Client: The target is a bacterial HxlR family transcriptional regulator. The site mixes arginines, which are costly to bury without a partner, with prolines and valines that offer nonpolar surface. How does a 90-residue minibinder deal with both?

Target sequence: MKKKNYCDLLGCPVEVTLDLINGRWKGVVLFHLLESGCLRFNEIHRLLPGISQRLLTKQLRELEEAGLVLRTVYAEVPPRVEYRPTEEGESLQAVFDLLLQWGEGRLRRQHLVRSTGHSPDQPRHAKDVRAQGS

Starting binder: SAYRESLKKELREDIPYYSSADLFEYMYRNLDKLSEEEIEEKLRSAAEEIADQYFEDDGINPNDYEFYNELVEIYVKYLRKQFKLYIKQR

Predicted complex (target, then binder):
């Protein structure tokens, strides 16, 4: 008799969420939209230095296709394009709040660990530089 | 090739959503100081920036000047039309 469990039949729900926001940019784009409410294309681009315009357009299209972002095009010359979270996108706010909280805590623990003499593998702030065993 | 045609299709679909408002405002405020050749050069430079992104992202041979110019011309043609409309509406 084969044993069945919930994950084998339905898949892991965390995987569903990660598939929606994975990658270098999709989660960060959605985060900025949640924080600002509504942004124009060039405003998003300026918040994310290092992303090309082509790649940003692709990320926004994927978020739109996933139902997390709404694109609004105003008939101006040149067209004005605005992006905002959908209702489902807004429902992810609590998930991003927890991700942010955990990330901030990790950064503090890394600073504390490096300040107490564990092996540093990143540049340190000049004020915080304290060599252990040098 | 089918690959090149797919990239041109992507570009045509996406170019209305790239921001050009700042460039148009600058050129419009300086219309009395810019020649038609200088305006064309600024539009072409903006189009080249996008074509460069396509080439870099997809690893296209940078010496494929014919295809590069095809991408540039697609966007430049759009920008010329849009800037003429921009001027008319002001």
């Amino acid at each position: 008799m084969k044993k069945k469990n919930y994950c084998d039949l339905l898949g892991c729900p965390v995987e569903v969420t990660l598939d929606l926001i994975n990658g270098r940019w999709k989660g960060v784009v959605l985060f900025h939209l949640l924080e600002s409410g509504c942004l124009r294309f060039n405003e998003i681009h300026r918040l994310l230095p290092g992303i090309s315009q082509r790649l940003l357009t692709k990320q926004l299209r994927e978020l739109e296709e996933a139902g997390l972002v709404l694109r609004t095009v105003y008939a101006e010359v040149p067209p004005r394009v605005e992006y905002r979270p959908t209702e489902e996108g807004e429902s992810l706010q609590a998930v991003f709040d927890l991700l942010l909280q955990w990330g901030e805590g990790r950064l503090r623990r890394q600073h504390l660990v490096r300040s107490t003499g564990h092996s540093p593998d990143q540049p340190r702030h000049a004020k915080d530089v304290r060599a252990q065993g040098s | 090739s089918a690959y090149r045609e797919s990239l041109k299709k992507e570009l045509r679909e996406d170019i209305p959503y790239y921001s050009s408002a700042d460039l148009f405002e600058y050129m419009y405020r300086n219309l009395d100081k810019l020649s038609e050749e200088e305006i064309e050069e600024k539009l072409r430079s903006a189009a080249e920036e996008i074509a460069d992104q396509y080439f870099e992202d997809d690893g296209i041979n940078p010496n494929d000047y014919e295809f590069y110019n095809e991408l540039v011309e697609i966007y430049v043609k759009y920008l010329r039309k849009q800037f003429k409309l921009y001027i008319k509406q002001r």

Consultant: We can examine that by comparing each round of binder mutations with the incumbent, the best design so far. All structures here are computer models, and the binding effects are predicted by scoring their interfaces, not measured.

Client: What does Tyr78Arg/Gln89Glu do?

Consultant: It brings a large predicted loss. In binder helix 4, Tyr78 grazes target Pro79 and Gln89 rests on target Val77. Charges may suit this nonpolar loop poorly, but the variant has no reliable pose to check.

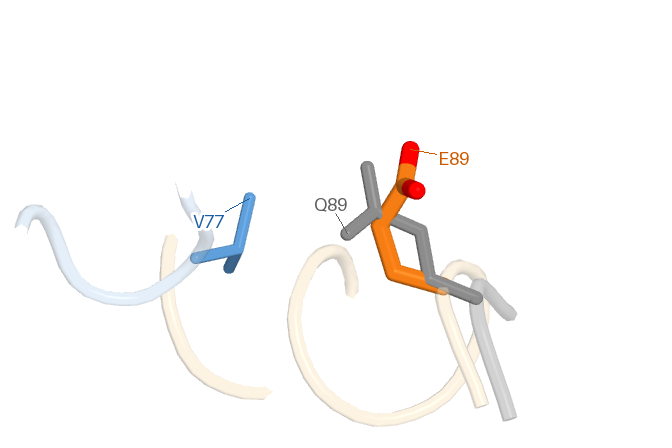
Gln89Glu overlaid on the earlier pose near target Val77, with the old side chain gray, the new one orange and target residues blue. The close-ups each come from a single predicted structure, whose polar contacts are dashed; the text follows the consensus of the predictions, so the two can differ.

Client: And Asp22Ser/Tyr54Asp?

Consultant: Predicted affinity falls sharply. Binder Asp22, in helix 2, lightly touches target Asn42 and Arg46, while Tyr54, in helix 3, lies against target Arg54. A charge and an aromatic surface go together, and the new pose is too uncertain to separate their effects.

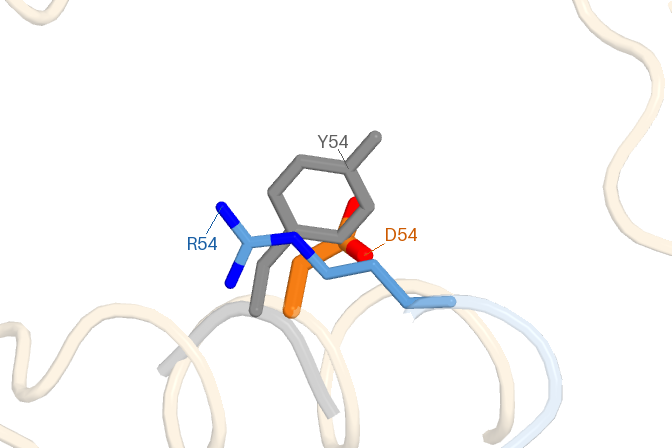
Tyr54Asp overlaid on the earlier pose beside target Arg54.

Client: What about Glu10Gly/Ser20Asn?

Consultant: It is far inferior by the score. Binder Glu10, in helix 1, forms a salt bridge with target Arg54, and loop residue Ser20 brushes target Pro78. Glycine cannot make that bridge and tends to loosen helices, a plausible cause, though no dependable pose emerges.

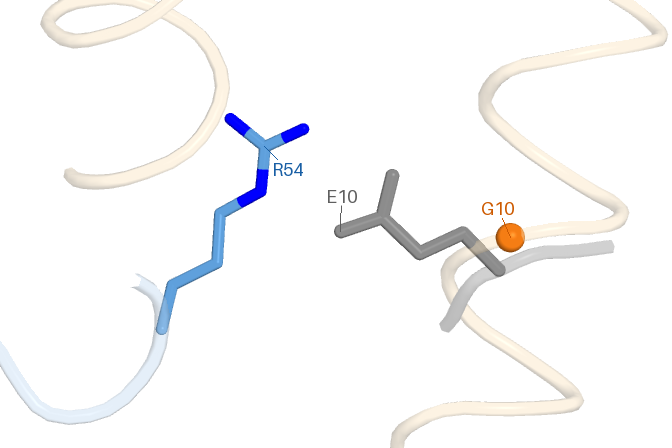
Glu10Gly with target Arg54.

Client: Suppose we take Glu10Gln/Asp58Leu.

Consultant: The predicted effect is strongly negative. Both binder acids pair with target Arg54, from helices 1 and 3. Gln10 now hardly reaches it, and Leu58 only leans against it. Nonpolar contact apparently cannot replace two salt bridges.

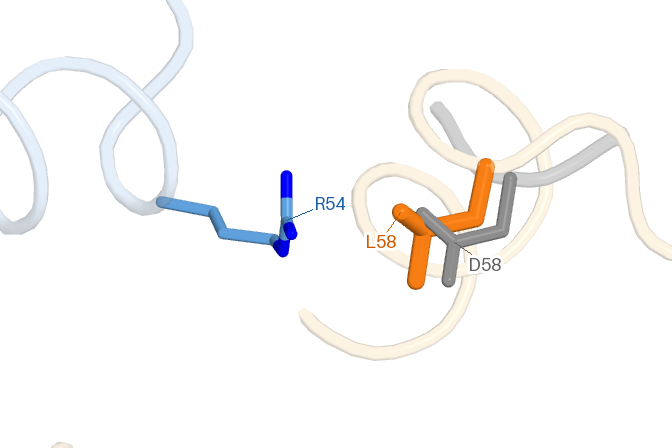
Asp58Leu beside target Arg54.

Client: How does Phe24Ile/Asp58Asn fare?

Consultant: A large loss is predicted. The binder gives up the helix 2 ring that sits on target Pro78, and a charge facing target Arg54. Either could matter, since aromatic rings stack well on proline, but the variant cannot be placed with confidence.

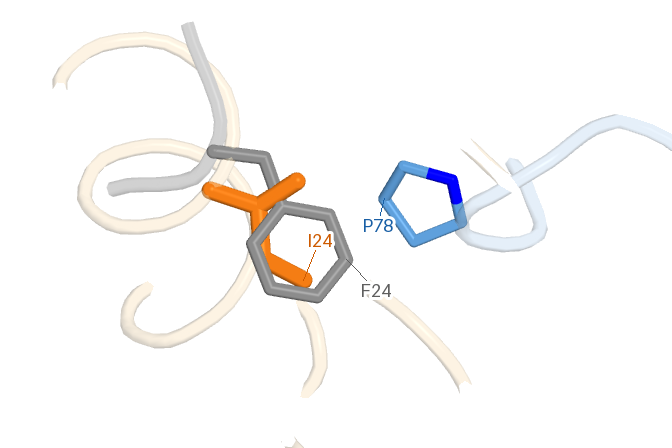
Phe24Ile overlaid on the earlier pose near target Pro78.

Client: What happens with Glu13Asp/Asp57Glu?

Consultant: Predicted affinity rises, and this becomes the incumbent. In binder helix 3, the longer Glu57 retains the salt bridge to target Arg54 and adds a hydrogen bond to target Ser52. In helix 1, Asp13 just reaches target Arg61, where Glu13 had no stable contact, and binder Ser19 gains a hydrogen bond to target Asn42. Extra reach with the same charge may help, though neither mutation is isolated.

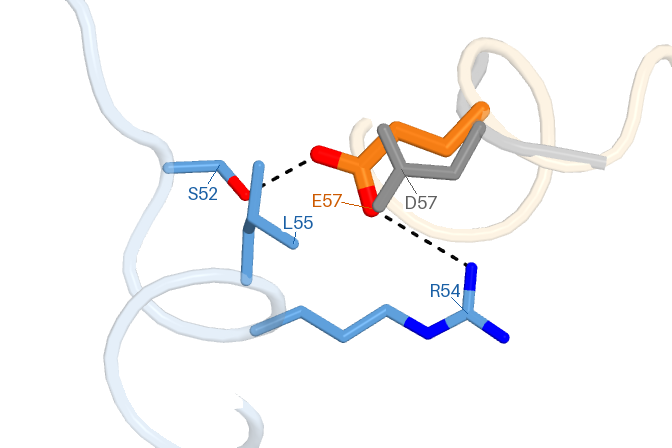
Asp57Glu with target Ser52, Arg54 and Leu55, the old binder overlaid on the new pose.

Client: And Tyr54Asp/Tyr78Trp?

Consultant: By the score it is much inferior, with no trustworthy pose. The binder loses its ring against target Arg54 and adds bulk near target Pro79. This second loss with Asp54 suggests that an acid cannot stand in for that ring.

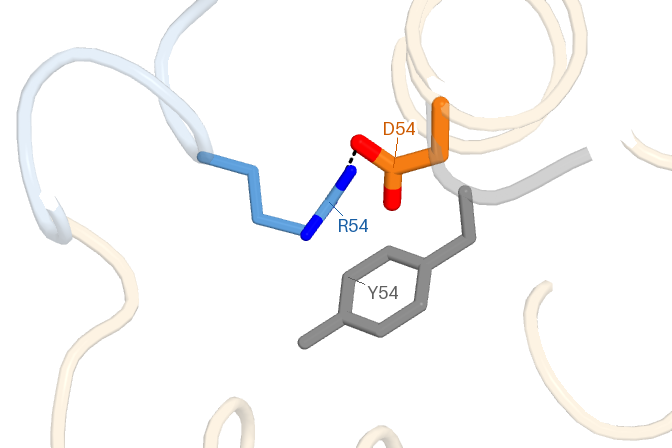
Tyr54Asp beside target Arg54.

Client: What comes of Ser19Thr/Tyr65Lys?

Consultant: Predicted affinity is about level, so the incumbent stays. In binder helix 1, Thr19 still touches target Asn42 but lacks serine's hydrogen bond, which seems dispensable. Position 65, in helix 4, makes no lasting contact with either side chain.

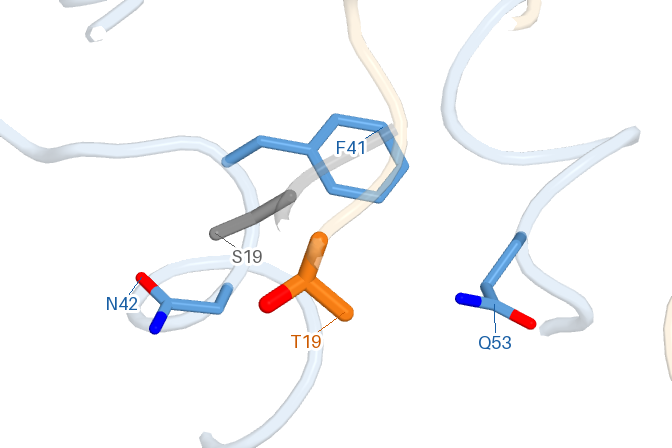
Ser19Thr among target Phe41, Asn42 and Gln53.

Client: What about Leu7Ile/Tyr17Arg?

Consultant: Predicted affinity drops steeply. In binder helix 1, position 7 skims target Arg54 either way. Tyr17 lies on target Arg71 and Val81, whereas Arg17 contacts target Thr57 and Arg71 and pairs with target Glu64. That puts its positive charge close to target Arg61 and Arg71, and repulsion probably outweighs the new bridge.

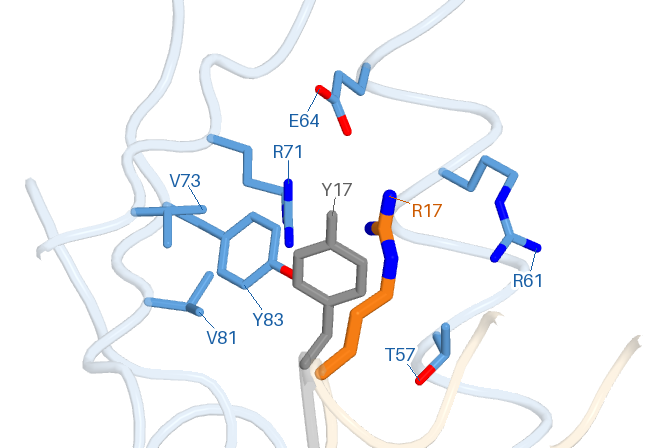
Tyr17Arg among target Thr57, Arg61, Glu64 and Arg71.

Client: And Tyr54Thr/Asn63His?

Consultant: The predicted effect is heavily negative, and the pose is uncertain. Binder Asn63 is a loop residue with no regular target contact, so suspicion falls on Thr54, whose short branched side chain offers target Arg54 little surface.

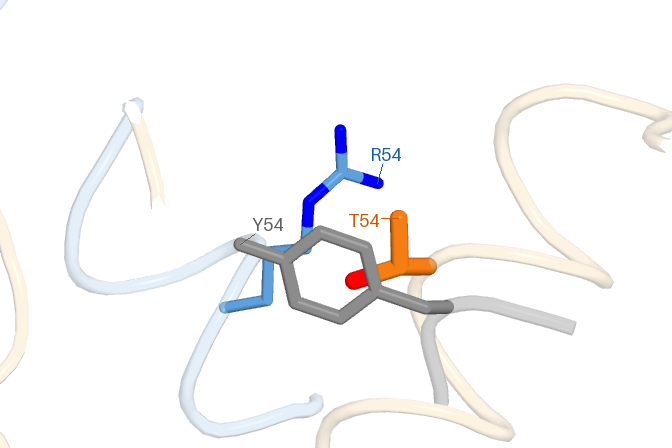
Tyr54Thr beside target Arg54.

Client: How about Leu23Glu/Asn61Asp?

Consultant: This is superior by the score, and both mutations carry forward. Binder Glu23, in helix 2, grazes target Asn42 and Gln53, where leucine had no steady contact, and loop position 61 still has none. Elsewhere, the backbones of binder Asp13 and Pro16 gain hydrogen bonds to target Arg61 and Arg71, while binder Asp22 loses a bridge to target Arg46. Added negative charge may suit this basic site, but direct contacts explain little.

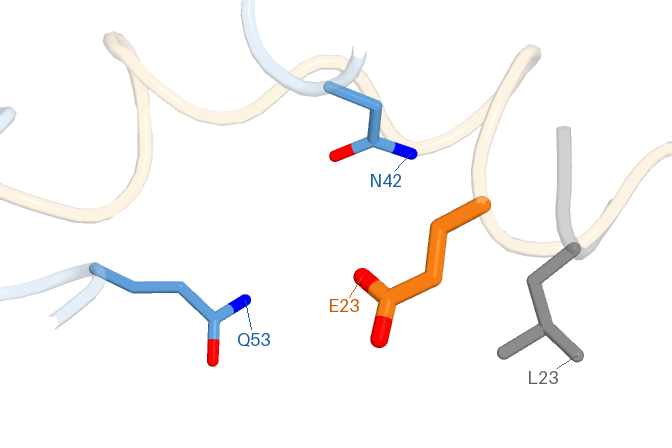
Leu23Glu near target Asn42 and Gln53, the old binder overlaid on the new pose.

Client: What does Asp14Asn/Ala21Ser do?

Consultant: It gives a large predicted loss. In binder helix 1, Asn14 stays against target Thr57, but aspartate's salt bridge to target Arg61 becomes a hydrogen bond. In the binder loop, Ser21 keeps alanine's contact with target Pro78, but not its contact with Arg80 or its backbone bond to Pro79. The two recently gained backbone bonds also vanish. The missing charge is a reasonable suspect, though unproven.

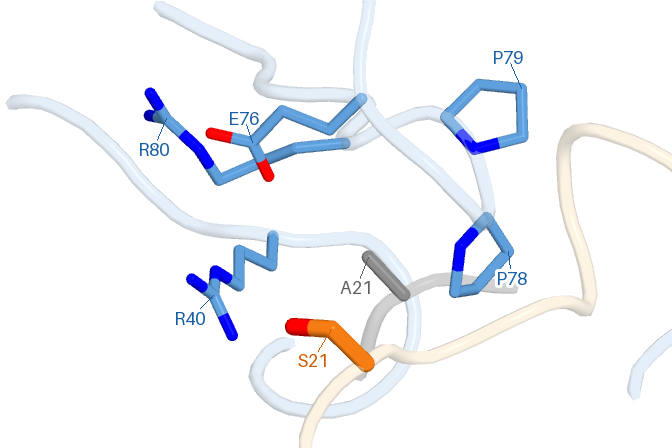
Ala21Ser near target Pro78, Pro79 and Arg80.

Client: And Tyr17Trp/Tyr54Met?

Consultant: Predicted affinity falls a long way. Binder Tyr17 nestles among target Thr57, Leu60, Arg61, Arg71 and Tyr83 and hydrogen-bonds to target Glu64. Trp17 instead lies on target Pro79 in a shifted pose, perhaps being too bulky for the old position. Binder Met54 still touches target Arg54, as tyrosine does.

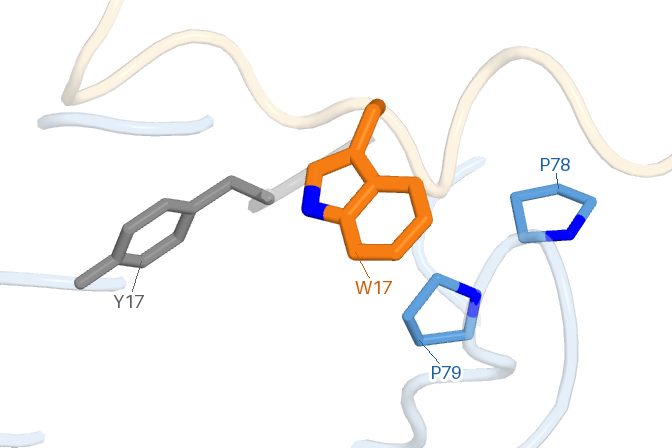
Tyr17Trp near target Pro78 and Pro79, the old binder overlaid on the new pose.

Client: What about Tyr54Phe/Leu85Ile?

Consultant: The pair is far inferior by the score. Binder Phe54 remains against target Arg54, and Ile85, in helix 4, meets target Val77 more fully than leucine. Elsewhere, salt bridges to target Arg40 and Arg46 appear, while backbone bonds to target Arg61 and Tyr83 disappear. Tyrosine's hydroxyl may matter, but the contacts do not clearly account for such a loss.

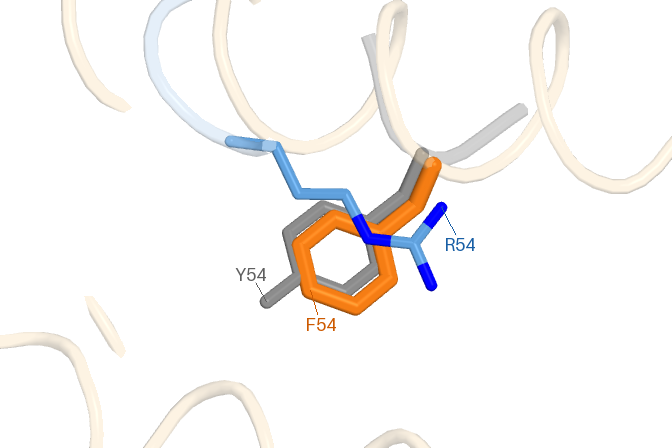
Tyr54Phe beside target Arg54.

Client: And Tyr54Lys/Gln89Met?

Consultant: The predicted loss is large, and no convincing pose results. Lys54 would put a positive charge where the binder's tyrosine meets target Arg54, which is likely unfavorable. Whether Met89 preserves glutamine's contact with target Val77 is unknown.

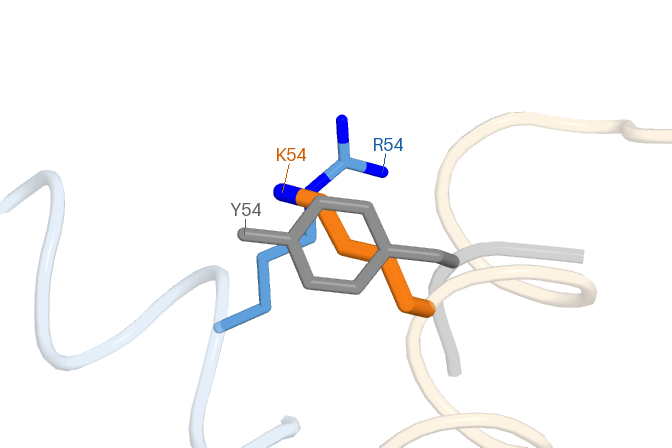
Tyr54Lys overlaid on the earlier pose beside target Arg54.

Client: What happens with Tyr17Glu/Ala21Ser?

Consultant: There is a predicted gain, giving a new incumbent. Binder Glu17 gives up tyrosine's contacts with target Leu60, Arg61 and Glu64, but forms a salt bridge with target Arg71, hydrogen-bonds to Tyr83 and fits against Phe41, Thr57 and Val81. Binder Ser21 leaves the target's proline loop and brushes its Asn42 and Gln53. Ser21 also featured in a losing pair, so charge matching at 17 is the likelier explanation, though it is not tested alone.

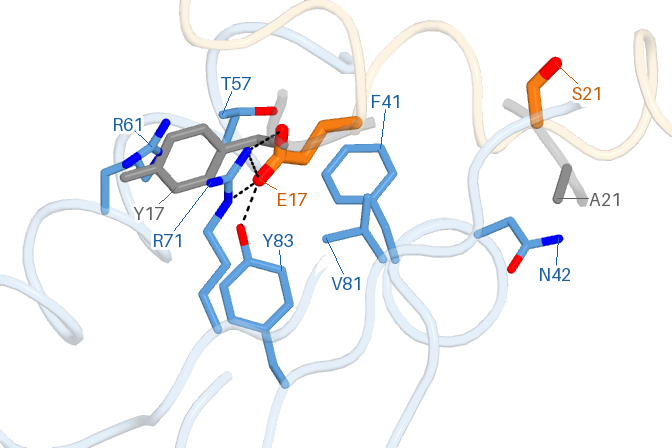
Tyr17Glu/Ala21Ser with target Phe41, Asn42, Thr57, Arg71, Val81 and Tyr83.

Client: How does Tyr18His/Asp22Leu compare?

Consultant: Its predicted effect is negative. In binder helix 1, His18 keeps tyrosine's contact with target Gln53 and Arg54, and adds contact with Phe41 and a hydrogen bond to Thr57. Binder Leu22 merely touches target Asn42 and Arg46, where aspartate makes a hydrogen bond and a salt bridge. Losing those may outweigh what histidine adds.

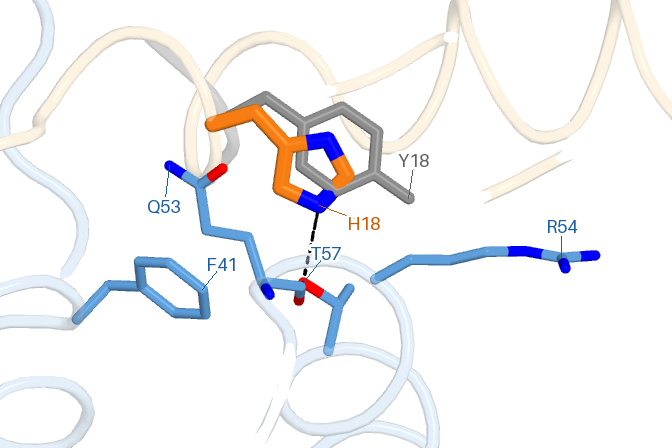
Tyr18His among target Phe41, Gln53, Arg54 and Thr57.

Client: And Glu49Gln/Leu85His?

Consultant: The score is essentially unchanged, and the incumbent stands. Binder position 49, in helix 3, loses only a glancing contact with target Gln53, and position 85 now has no consistent contact as leucine or histidine. Both appear peripheral.

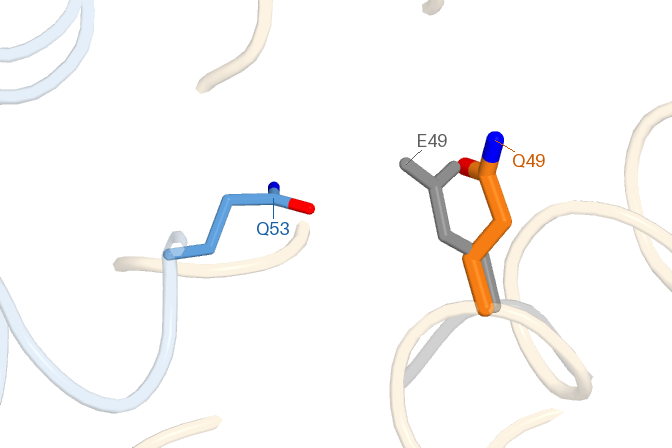
Glu49Gln near target Gln53.

Client: What about Glu10Asp/Glu25Asp?

Consultant: The predicted effect is roughly neutral, so neither is adopted. Binder Asp10 maintains the salt bridge to target Arg54, while Asp25, in helix 2, loses glutamate's bridge to target Arg40. That bridge may be minor, or offset by new hydrogen bonds from binder Asp14 and Tyr18 to target Thr57.

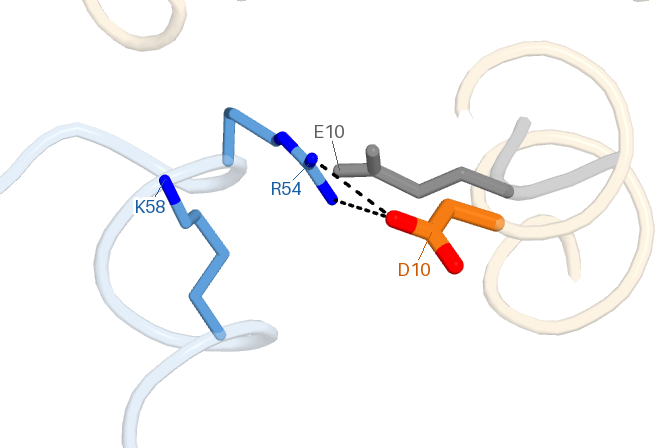
Glu10Asp near target Arg54 and Lys58.

Client: Which design comes out best overall?

Consultant: The one carrying Glu13Asp/Tyr17Glu/Ala21Ser/Leu23Glu/Asp57Glu/Asn61Asp. It is far superior to the start by the score, and its interface is modelled with confidence.

Final binder: SAYRESLKKELRDDIPEYSSSDEFEYMYRNLDKLSEEEIEEKLRSAAEEIADQYFEEDGIDPNDYEFYNELVEIYVKYLRKQFKLYIKQR

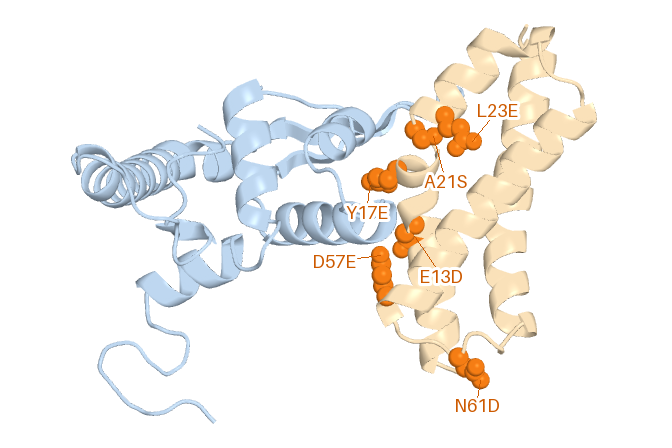
The whole final complex, with the target pale blue, the binder pale orange and side chains that differ from the start as orange spheres.

Client: So what does this target want from a binder?

Consultant: The predictions favor acids facing its arginines. Binder Glu10, Glu57 and Asp58 surround target Arg54, with aspartate also tolerated at 10. Binder Asp14 pairs with target Arg61, Glu17 with Arg71, and Asp22 with Arg46.

They also favor keeping the binder's aromatic contacts: Tyr54 against target Arg54, Tyr18 against target Gln53 and Arg54, and Phe24, Tyr28 and Tyr86 on the target's Val77 and Pro78 loop. Binder positions 49, 65 and 85 look more permissive.

Since mutations come in pairs, individual assignments remain inferences. On that footing, avoid neutralizing the acids at binder positions 10, 14, 22 and 58, and avoid positive charge or extra bulk at 17. Above all, keep Tyr54: every variant that replaces it, even with phenylalanine, shows a large predicted loss.